The only cysteine in this target sits on a helix, with a phenylalanine beside it and a glutamate one turn back. A short walk away, the surface changes character: a loop carries an aspartate, a glutamate, an arginine and a lysine in a row. A binder that covers both areas has to deal with a greasy patch and a dense cluster of charge at once.

The target is an iron ABC transporter permease from Bacillales, or possibly one domain of it. The binder is a minibinder of 93 residues, built from helices joined by loops. The effect of every substitution here is inferred from how a structure prediction model rates the interface, so structures and outcomes alike are computed, not measured.

Target sequence: MIVRMEDIKIIDNYVTIQTTTPMKVVSSAMHNPGFGYYTHLLNRSVPKTYDERKPHHELRCFLQSAGFPIDKTVAMMTAVDARFATIREFTYEGLHLVVMITAGLGNAVDITRAFHRQEQYHAGTINTWVLINGKLSDEALFQAMISTTEAKVKALIDENITDPTTGTLATGTSTDSLLIASTEEGDFHQYAGPITMLGKVIGHGVYETMREAIQKYKKEKEANPL

Starting binder: GDDDDDSYFGGFDLDRFIAHMKELHREKFPNRSPEEFRARFLRFALDGDAYRRFVEETDDDDLYFFAYLAYHPGRRLLRRGITADEIVRRVYR

Computed backbone of the complex, before any changes:
């Protein structure tokens, strides 16, 4: 099984991919977080007026009602319109990966200056998928999360995204979520840090995709200034 | 306004709704009469405050899912002209 950008579907209010065999996944997703094997990935767009008292339970109910296999699905939520998802594909020296990002930057945060922030939910978030055609060790999956986060931060810095509370450069949002998935077919990757070919392609791919997603956010914000 | 419910939920049809309600009835609430089903369904479908209070208070996943289906797709089906009697008839068929 080879995952391609064309396999990601944008359907009304969600970005989704379904695979024939389970992918090895690590994520901070709201539904089925952590480590596991899954055939369905979902990034669900909700309106800014979303007001469910138990969002975890509501997401599960949504998955059930929409016919997603609850135990085989990893699901995130965002207030970013699914149609503005940025999906890019990268191929280099036999490596092939797909990046999906939805970026809502209304709640941008400098994590090093966050002590004055109150704990409150905000709809702005960055949700990132990195789908890798290959076999990854457990440590490579976690290193891919690290490499992805570094590239995201660099993109935010280079796009001059600031924390509106502190006036300093942001490192993310209060509610960012990240998912790394491998197809578990093809070449084996023990590591995914910046000196590995996998880590290099992740770093470049996430950076380019994130900058494009930020530009979409900026354009959308100009068209709909709240 | 009310058409915004489609974007929240992402499309839904009567047959899938009935299938979910039949499964809940058969597996979790087999002793509910048609009259009891109808009353509980309409409680949530017609009263969003009742729905919100109930889901906040309940830890039972099956009761939650029943209320969820009644309030979200069930309310939409009623607005499209599907009656509670038709829903009950199909669930208990």
């Amino acid at each position: 099984m080879i995952v391609r950008m064309e396999d990601i579907k944008i359907i009304d209010n969600y970005v989704t991919i379904q695979t024939t065999t389970p992918m090895k996944v690590v994520s901070s997703a709201m539904h089925n977080p952590g480590f596991g094997y899954y055939t369905h990935l979902l990034n669900r767009s909700v309106p800014k007026t979303y007001d469910e008292r138990k969002p975890h339970h509501e997401l599960r109910c949504f998955l059930q009602s929409a016919g997603f296999p609850i135990d085989k699905t990893v699901a995130m939520m965002t207030a970013v319109d699914a149609r503005f998802a940025t999906i890019r594909e990268f191929t280099y020296e036999g490596l092939h990966l797909v990046v999906m990002i939805t970026a809502g930057l209304g709640n941008a945060v400098d994590i090093t200056r966050a002590f004055h922030r109150q704990e409150q939910y905000h709809a702005g978030t960055i949700n990132t998928w990195v789908l890798i055609n290959g076999k990854l060790s457990d440590e490579a999956l976690f290193q891919a999360m690290i490499s992805t986060t570094e590239a995201k931060v660099k993109a935010l810095i280079d796009e001059n995204i600031t924390d509106p509370t502190t006036g300093t450069l942001a490192t993310g949002t209060s509610t960012d979520s990240l998912l790394i998935a491998s197809t578990e077919e093809g070449d084996f990757h023990q590591y995914a840090g910046p000196i590995t070919m996998l880590g290099k392609v992740i770093g470049h791919g996430v950076y380019e995709t994130m900058r494009e997603a930020i530009q979409k956010y900026k354009k959308e914000k100009e068209a709909n200034p709240l | 306004g009310d058409d915004d419910d489609d974007s929240y939920f992402g499309g839904f049809d009567l047959d899938r709704f009935i299938a979910h309600m039949k499964e809940l009835h058969r597996e979790k609430f087999p002793n509910r009469s048609p009259e009891e089903f109808r009353a509980r369904f309409l409680r949530f479908a017609l009263d969003g405050d009742a729905y919100r209070r109930f889901v906040e208070e309940t830890d039972d996943d099956d009761l939650y899912f029943f209320a969820y289906l009644a309030y979200h797709p069930g309310r939409r089906l009623l607005r499209r002209g599907i009656t509670a009697d038709e829903i009950v008839r199909r669930v208990y068929r």

In the starting model, binder residues Tyr64, Phe65 and Tyr68, all on helix 5, pack against target Cys61. Binder helix 4 lies by the charged loop, target Asp51 to Lys54, where binder Glu56 forms a salt bridge with Arg53. Near the binder's front end, Tyr8 reaches target Asn13, Arg44, Pro47, Tyr50 and Glu52. This design is the first incumbent, and each mutant is compared with whichever design holds that place at the time.

## Mutant 1: p.Glu56Asp

This substitution on binder helix 4 ranks level with the incumbent, which stays. Glu56 pairs with target Arg53 through its side chain and hydrogen-bonds to Lys54 through its backbone. Asp56 keeps the salt bridge and packs against Arg53, though the backbone bond to Lys54 is gone. Both side chains carry a negative charge, which is probably why the shorter acid serves about as well.

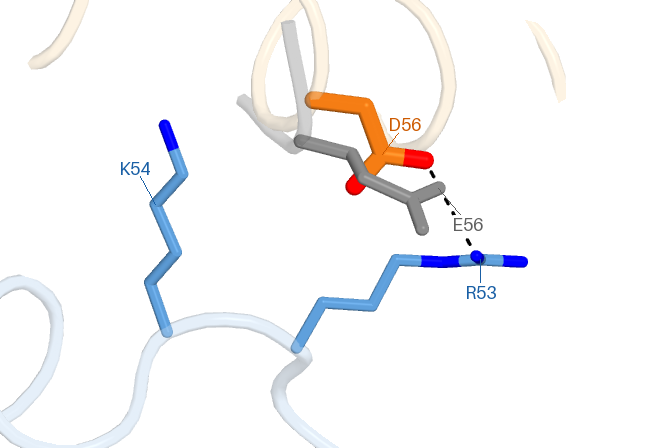
Close-up of p.Glu56Asp with target residues Arg53 and Lys54; the old side chain is gray, the new one orange and the target's residues blue. The close-ups each come from a single predicted structure, whose polar contacts are dashed; some don't hold up in repeat predictions, and the text doesn't count them.

## Mutant 2: p.Val55Lys

One position earlier on helix 4, p.Val55Lys also ranks about the same, and the incumbent is unchanged. Val55 touches the target only through a backbone hydrogen bond to Lys54. Lys55 gives that up for a salt bridge with target Glu52, a natural match of opposite charges. Elsewhere, binder Tyr51 loses its hydrogen bond to the same glutamate and His20 loses one to the backbone of Ser65, so the gain may simply be offset.

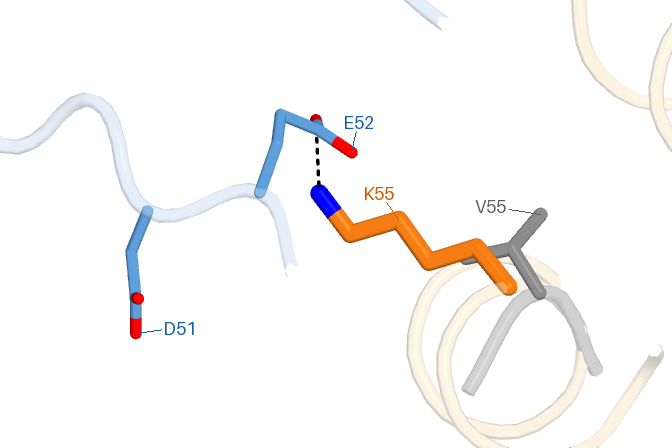
Close-up of p.Val55Lys near target residues Asp51 and Glu52, with the old binder laid onto the new pose.

## Mutant 3: p.Phe9Ile

Neither gain nor loss follows from p.Phe9Ile, in the loop after binder helix 1; the incumbent remains. Phe9 only grazes target Asn13 and Phe62, and Ile9 grazes Phe62 alone. Swapping an aromatic ring for a smaller greasy group probably matters little where the contact is this light.

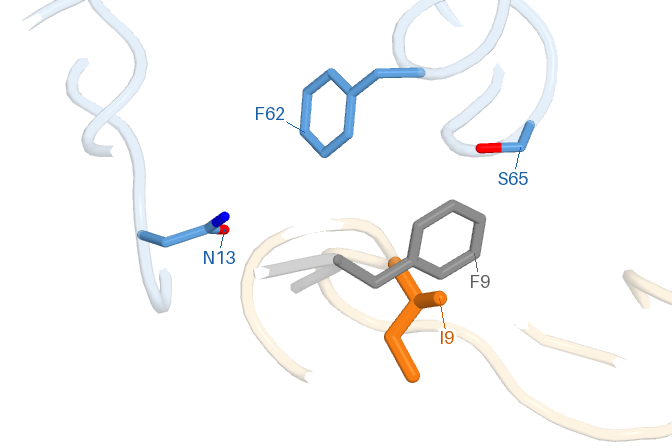
Close-up of p.Phe9Ile with target residues Asn13, Phe62 and Ser65.

## Mutant 4: p.Tyr8Phe

The substitution p.Tyr8Phe, on binder helix 1, leaves the ranking essentially where it was, and the incumbent carries on. Tyr8 has a busy set of contacts: backbone hydrogen bonds to target Asn13 and Arg44, packing on Pro47 and Tyr50, and a side-chain hydrogen bond to Glu52. Phe8 lacks the hydroxyl needed for that last bond, and the model shows it holding no steady contact at all. Why so large a loss costs nothing in the ranking is not explained by the contacts.

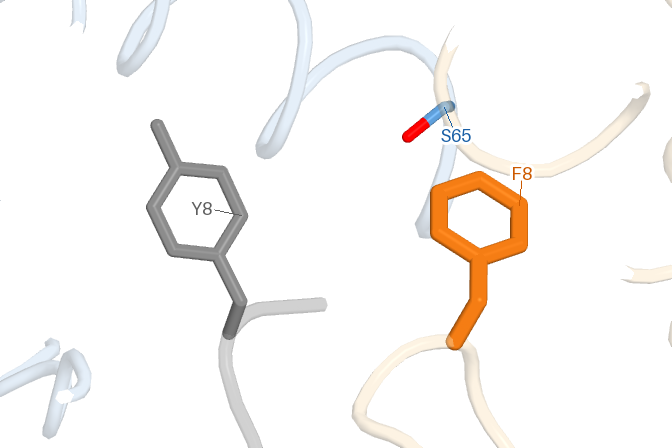
Close-up of p.Tyr8Phe with target residue Ser65, with the old binder laid onto the new pose.

## Mutant 5: p.Tyr64Lys

On helix 5, p.Tyr64Lys ranks level, so the incumbent keeps its place. Tyr64 packs on target Lys54, His57 and Cys61. Lys64 holds on to His57 but loses Cys61 and brings a positive charge close to Lys54, which should be mildly unfavorable. Binder Asp5 meanwhile picks up contacts with Pro47 and Thr49, which may make up the difference.

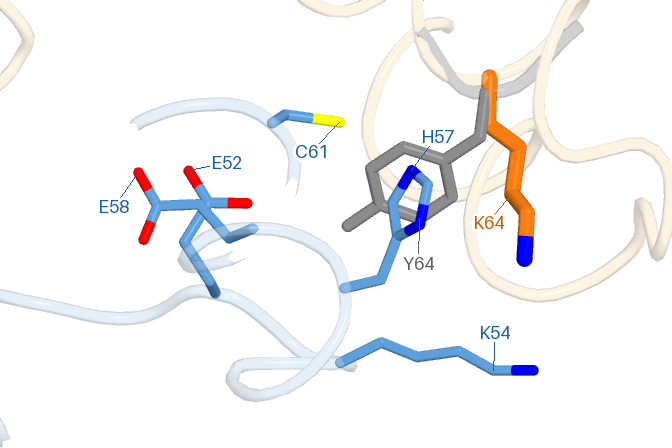
Close-up of p.Tyr64Lys with target residues Glu52, Lys54, His57, Glu58 and Cys61.

## Mutant 6: p.His72Tyr

Near the far end of helix 5, p.His72Tyr ranks higher and becomes the new incumbent. Both His72 and Tyr72 hydrogen-bond to target Glu52, so the direct contact is the same in kind. What moves is Tyr8, which lets go of Tyr50 and Glu52 and packs on Asn13, Ser45 and Val46 instead. The improvement may owe something to that shift, but the contacts don't settle it.

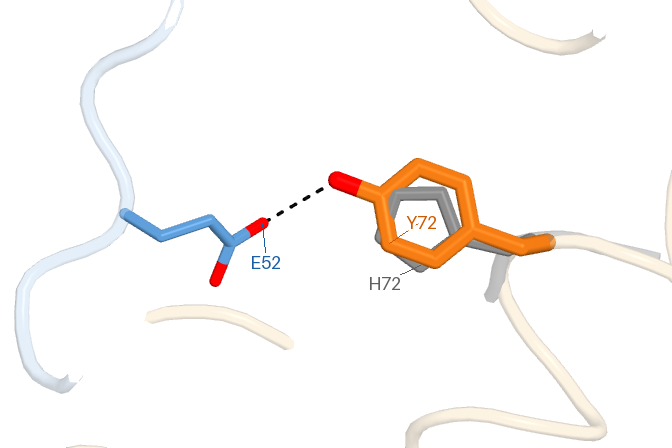
Close-up of p.His72Tyr with target residue Glu52.

## Mutant 7: p.Gly10Gln

In the loop that leads out of helix 1, p.Gly10Gln ranks far lower, and the incumbent with Tyr72 stands. Gly10 lies lightly against target Phe62 and Ser65; Gln10 lightly touches Asp12 and Asn13 instead. Tyr8 loses its packing on Asn13, Ser45 and Val46 and returns to Tyr50. Glycine has no side chain, so the likely trouble is that glutamine's bulk disturbs a closely fitted loop.

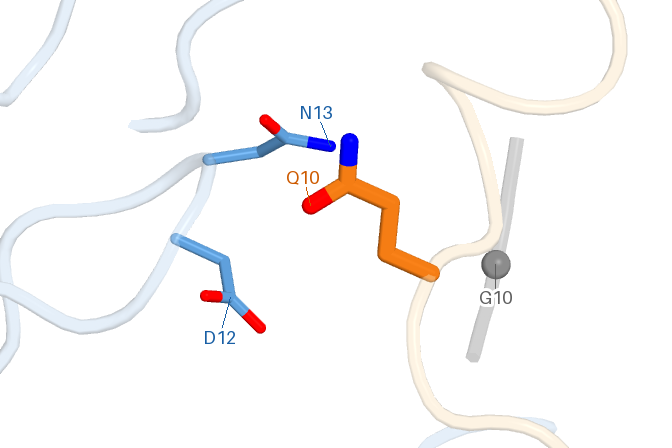
Close-up of p.Gly10Gln with target residues Asp12 and Asn13, with the old binder laid onto the new pose.

## Mutant 8: p.Val55Thr and p.Phe65Tyr

This pair of substitutions, one on helix 4 and one on helix 5, ranks about even with the incumbent, which is kept. Thr55 repeats valine's backbone hydrogen bond to target Lys54. Tyr65 packs on Cys61, Gln64 and Ser65 just as Phe65 does, and its added hydroxyl hydrogen-bonds to the backbone of Ser65. Against that, binder His20 loses a bond to the backbone of Gln64. With both changes made together, neither one's own effect can be read.

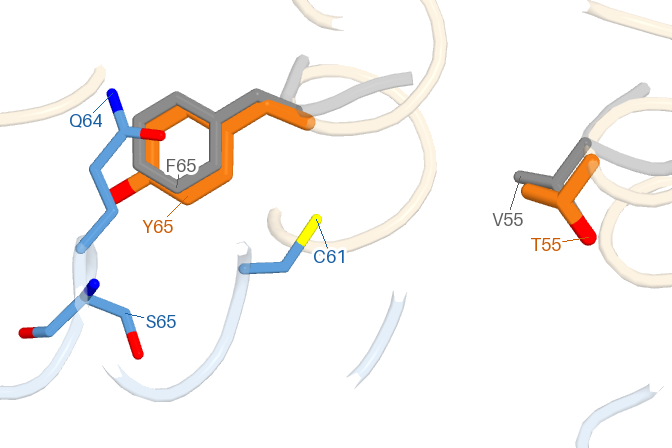
Close-up of p.Val55Thr and p.Phe65Tyr with target residues Cys61, Gln64 and Ser65.

## Mutant 9: p.Tyr68Phe

Removing a single hydroxyl from helix 5, p.Tyr68Phe ranks far lower, and the incumbent holds. Tyr68 hydrogen-bonds to target Glu58 while packing on Glu58, Cys61 and Phe62. Phe68 keeps all of that packing and loses only the hydrogen bond. The likely reading is that Glu58 is left facing a greasy ring with no polar partner there.

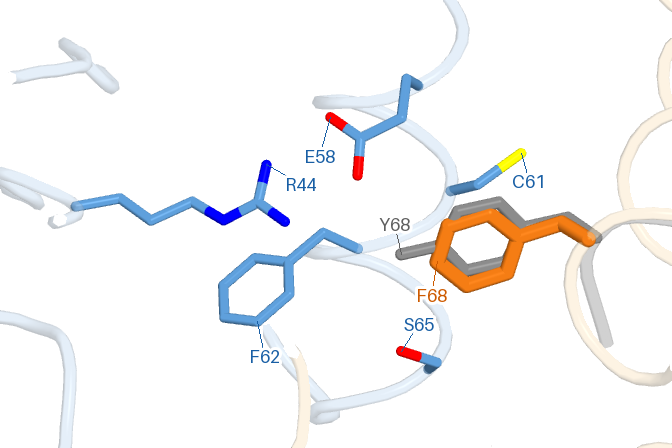
Close-up of p.Tyr68Phe with target residues Arg44, Glu58, Cys61, Phe62 and Ser65.

## Mutant 10: p.Tyr51Phe

The same kind of change on helix 4, p.Tyr51Phe, also ranks far lower, leaving the incumbent in place. In the incumbent, Tyr51 makes only light contact with target Glu52, and Phe51 makes no steady contact. Losing a polar group beside an acidic residue fits the direction of the result, but so slight a contact doesn't account for its size. Tyr8 again gives up Asn13, Ser45 and Val46.

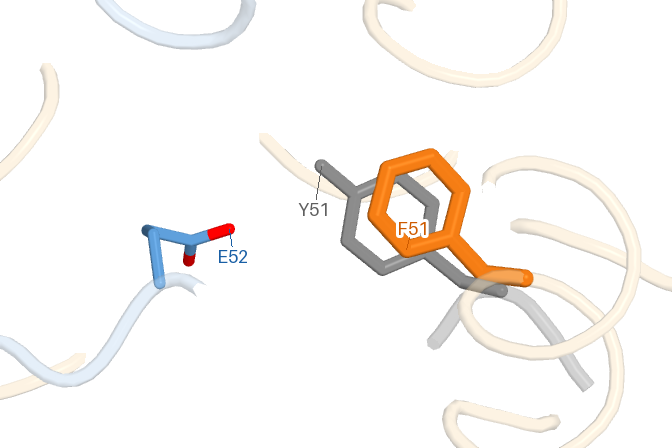
Close-up of p.Tyr51Phe with target residue Glu52.

## Mutant 11: p.Val55Leu

Back at position 55, p.Val55Leu ranks far lower and is not carried forward. Leu55 keeps the backbone hydrogen bond to target Lys54, so nothing is lost directly; the visible change is Tyr8 losing its packing on Asn13, Ser45 and Val46. A bulkier greasy side chain probably sits poorly beside so charged a loop.

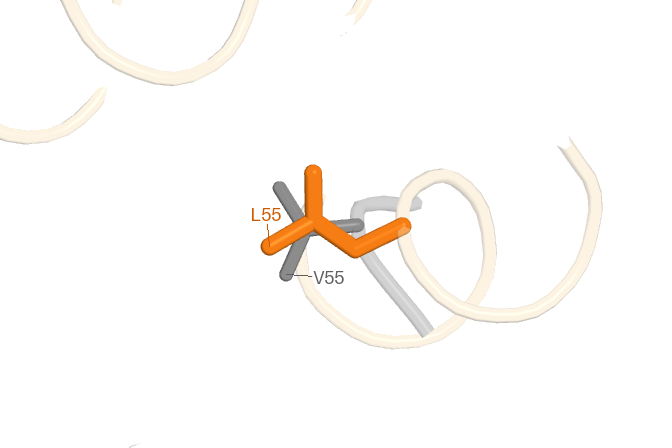
Close-up of p.Val55Leu, where no target residue is close enough to be drawn.

## Mutant 12: p.Ser7Lys and p.Gly11Pro

Made together at the front of the binder, these two substitutions rank higher, and the mutant becomes the incumbent. Ser7, on helix 1, offers a backbone hydrogen bond to target Asn13; Lys7 trades it for a salt bridge with Asp81, and Tyr8 takes over the backbone bond to Asn13. Position 11, in the following loop, has no steady contact before or after. The new charge pair is a plausible contributor, but no mutant separates it from the proline.

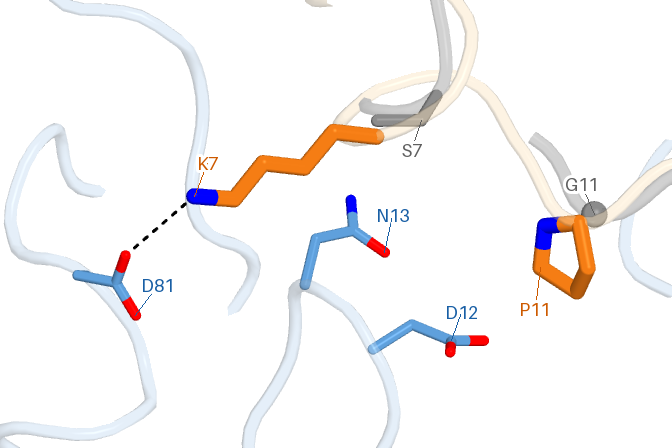
Close-up of p.Ser7Lys and p.Gly11Pro with target residues Asp12, Asn13 and Asp81.

## Mutant 13: p.Tyr68Arg

Position 68 returns with p.Tyr68Arg, which ranks far lower; the incumbent survives. An arginine could in principle pair with target Glu58, but the model settles on no reliable placement for this mutant. Arginine lacks the aromatic ring that Tyr68 lays against Cys61 and Phe62, and that is the likely loss.

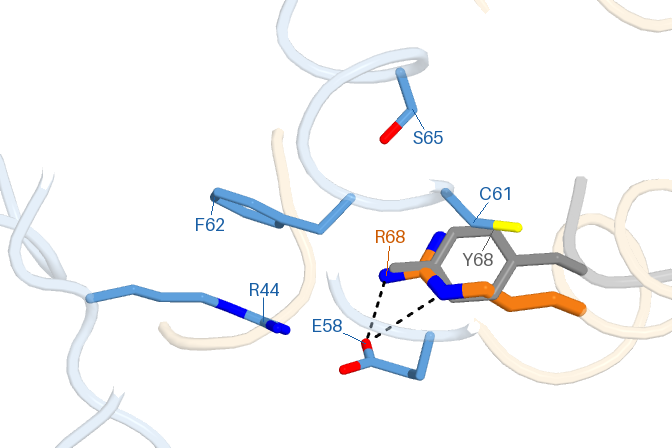
Close-up of p.Tyr68Arg with target residues Arg44, Glu58, Cys61, Phe62 and Ser65.

## Mutant 14: p.Asp61Ser

At the start of helix 5, p.Asp61Ser makes no real difference to the ranking, and the incumbent stays. Asp61 merely brushes target His57, and Ser61 has no steady contact. With so little at stake, a smaller, uncharged side chain is probably tolerated.

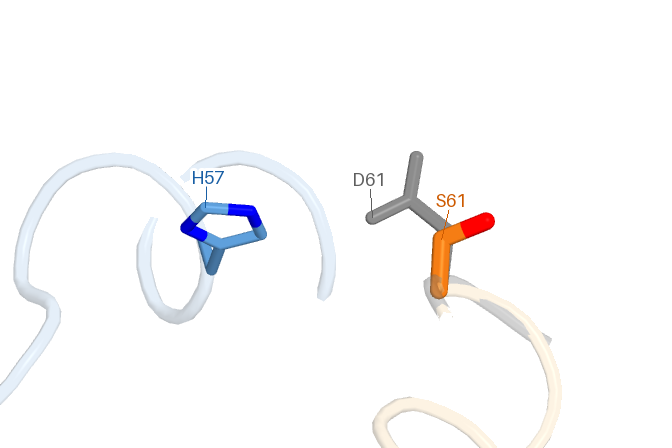
Close-up of p.Asp61Ser with target residue His57.

## Mutant 15: p.Val55Met

The substitution p.Val55Met ranks far lower, and the incumbent is retained. Met55 keeps the backbone hydrogen bond to target Lys54, yet Tyr51 loses its hydrogen bond to Glu52 and Tyr64 its packing on Lys54. As with leucine, a larger side chain without charge probably has little to offer this loop.

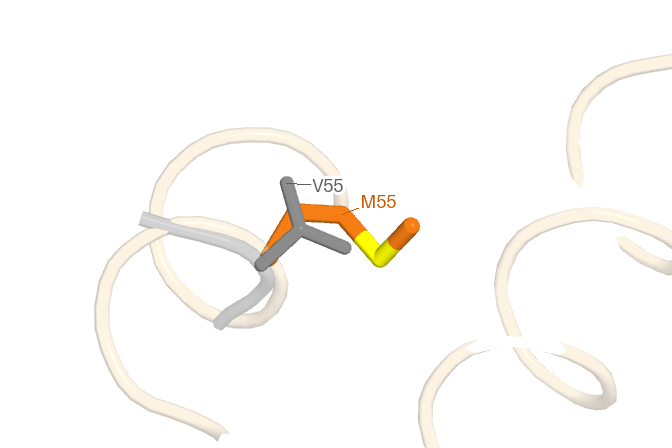
Close-up of p.Val55Met, where no target residue is close enough to be drawn.

## Mutant 16: p.Val55Arg

With p.Val55Arg, the mutant ranks higher and replaces the incumbent. Arg55 gives up valine's backbone bond to target Lys54, but its side chain forms salt bridges with Asp51 and Glu52, packs on both, and hydrogen-bonds to the backbone of Asp51. Tyr64 also gains a hydrogen bond to Glu52. A long, positively charged side chain suits two neighboring acids, the likely source of the gain.

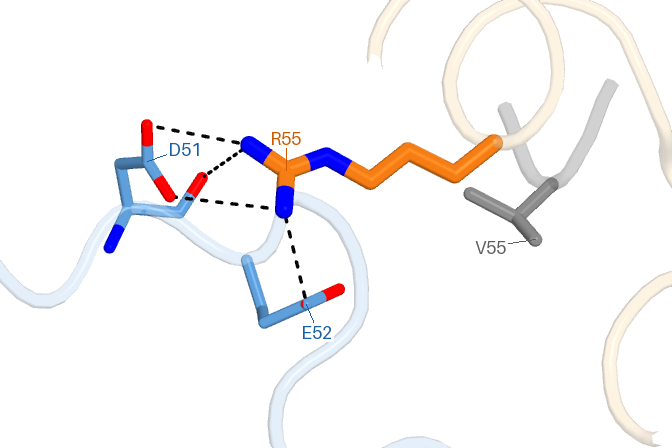
Close-up of p.Val55Arg with target residues Asp51 and Glu52.

## The final design

That last mutant is the best of the series, and it ranks far higher than the starting design. It carries Lys7, Pro11, Arg55 and Tyr72, and its interface is predicted with confidence.

Final binder: GDDDDDKYFGPFDLDRFIAHMKELHREKFPNRSPEEFRARFLRFALDGDAYRRFREETDDDDLYFFAYLAYYPGRRLLRRGITADEIVRRVYR

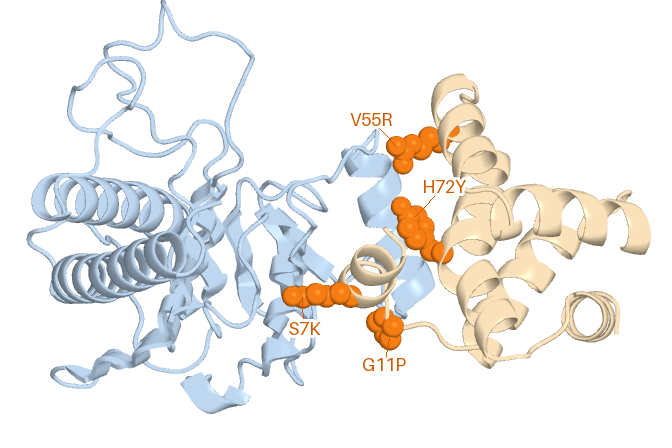
The whole final complex, with the target pale blue, the binder pale orange and the side chains that differ from the start shown as orange spheres.

## What this target wants from a binder

The predictions favor a tyrosine at binder position 68, where the ring covers target Cys61 and Phe62 and the hydroxyl meets Glu58. Phenylalanine supplies only the first and arginine lacks the ring; both rank far lower. Tyrosine is also favored over phenylalanine at position 51, and over histidine at 72, both near target Glu52.

Position 55 faces the acids of the charged loop and favors arginine. Lysine, tried in the starting design, only ranks level, as does threonine when paired with a change at 65. Leucine and methionine are the ones to avoid. Next door, position 56 seems to need an acid for target Arg53, and either length will do.

At the front, glycine is favored over glutamine at position 10. Lysine at 7, facing target Asp81, looks promising, but only in company with proline at 11. Positions 8, 9, 61 and 64 each tolerated the one substitution tried, though most of those trials were made in the starting design and may not carry over to the final one.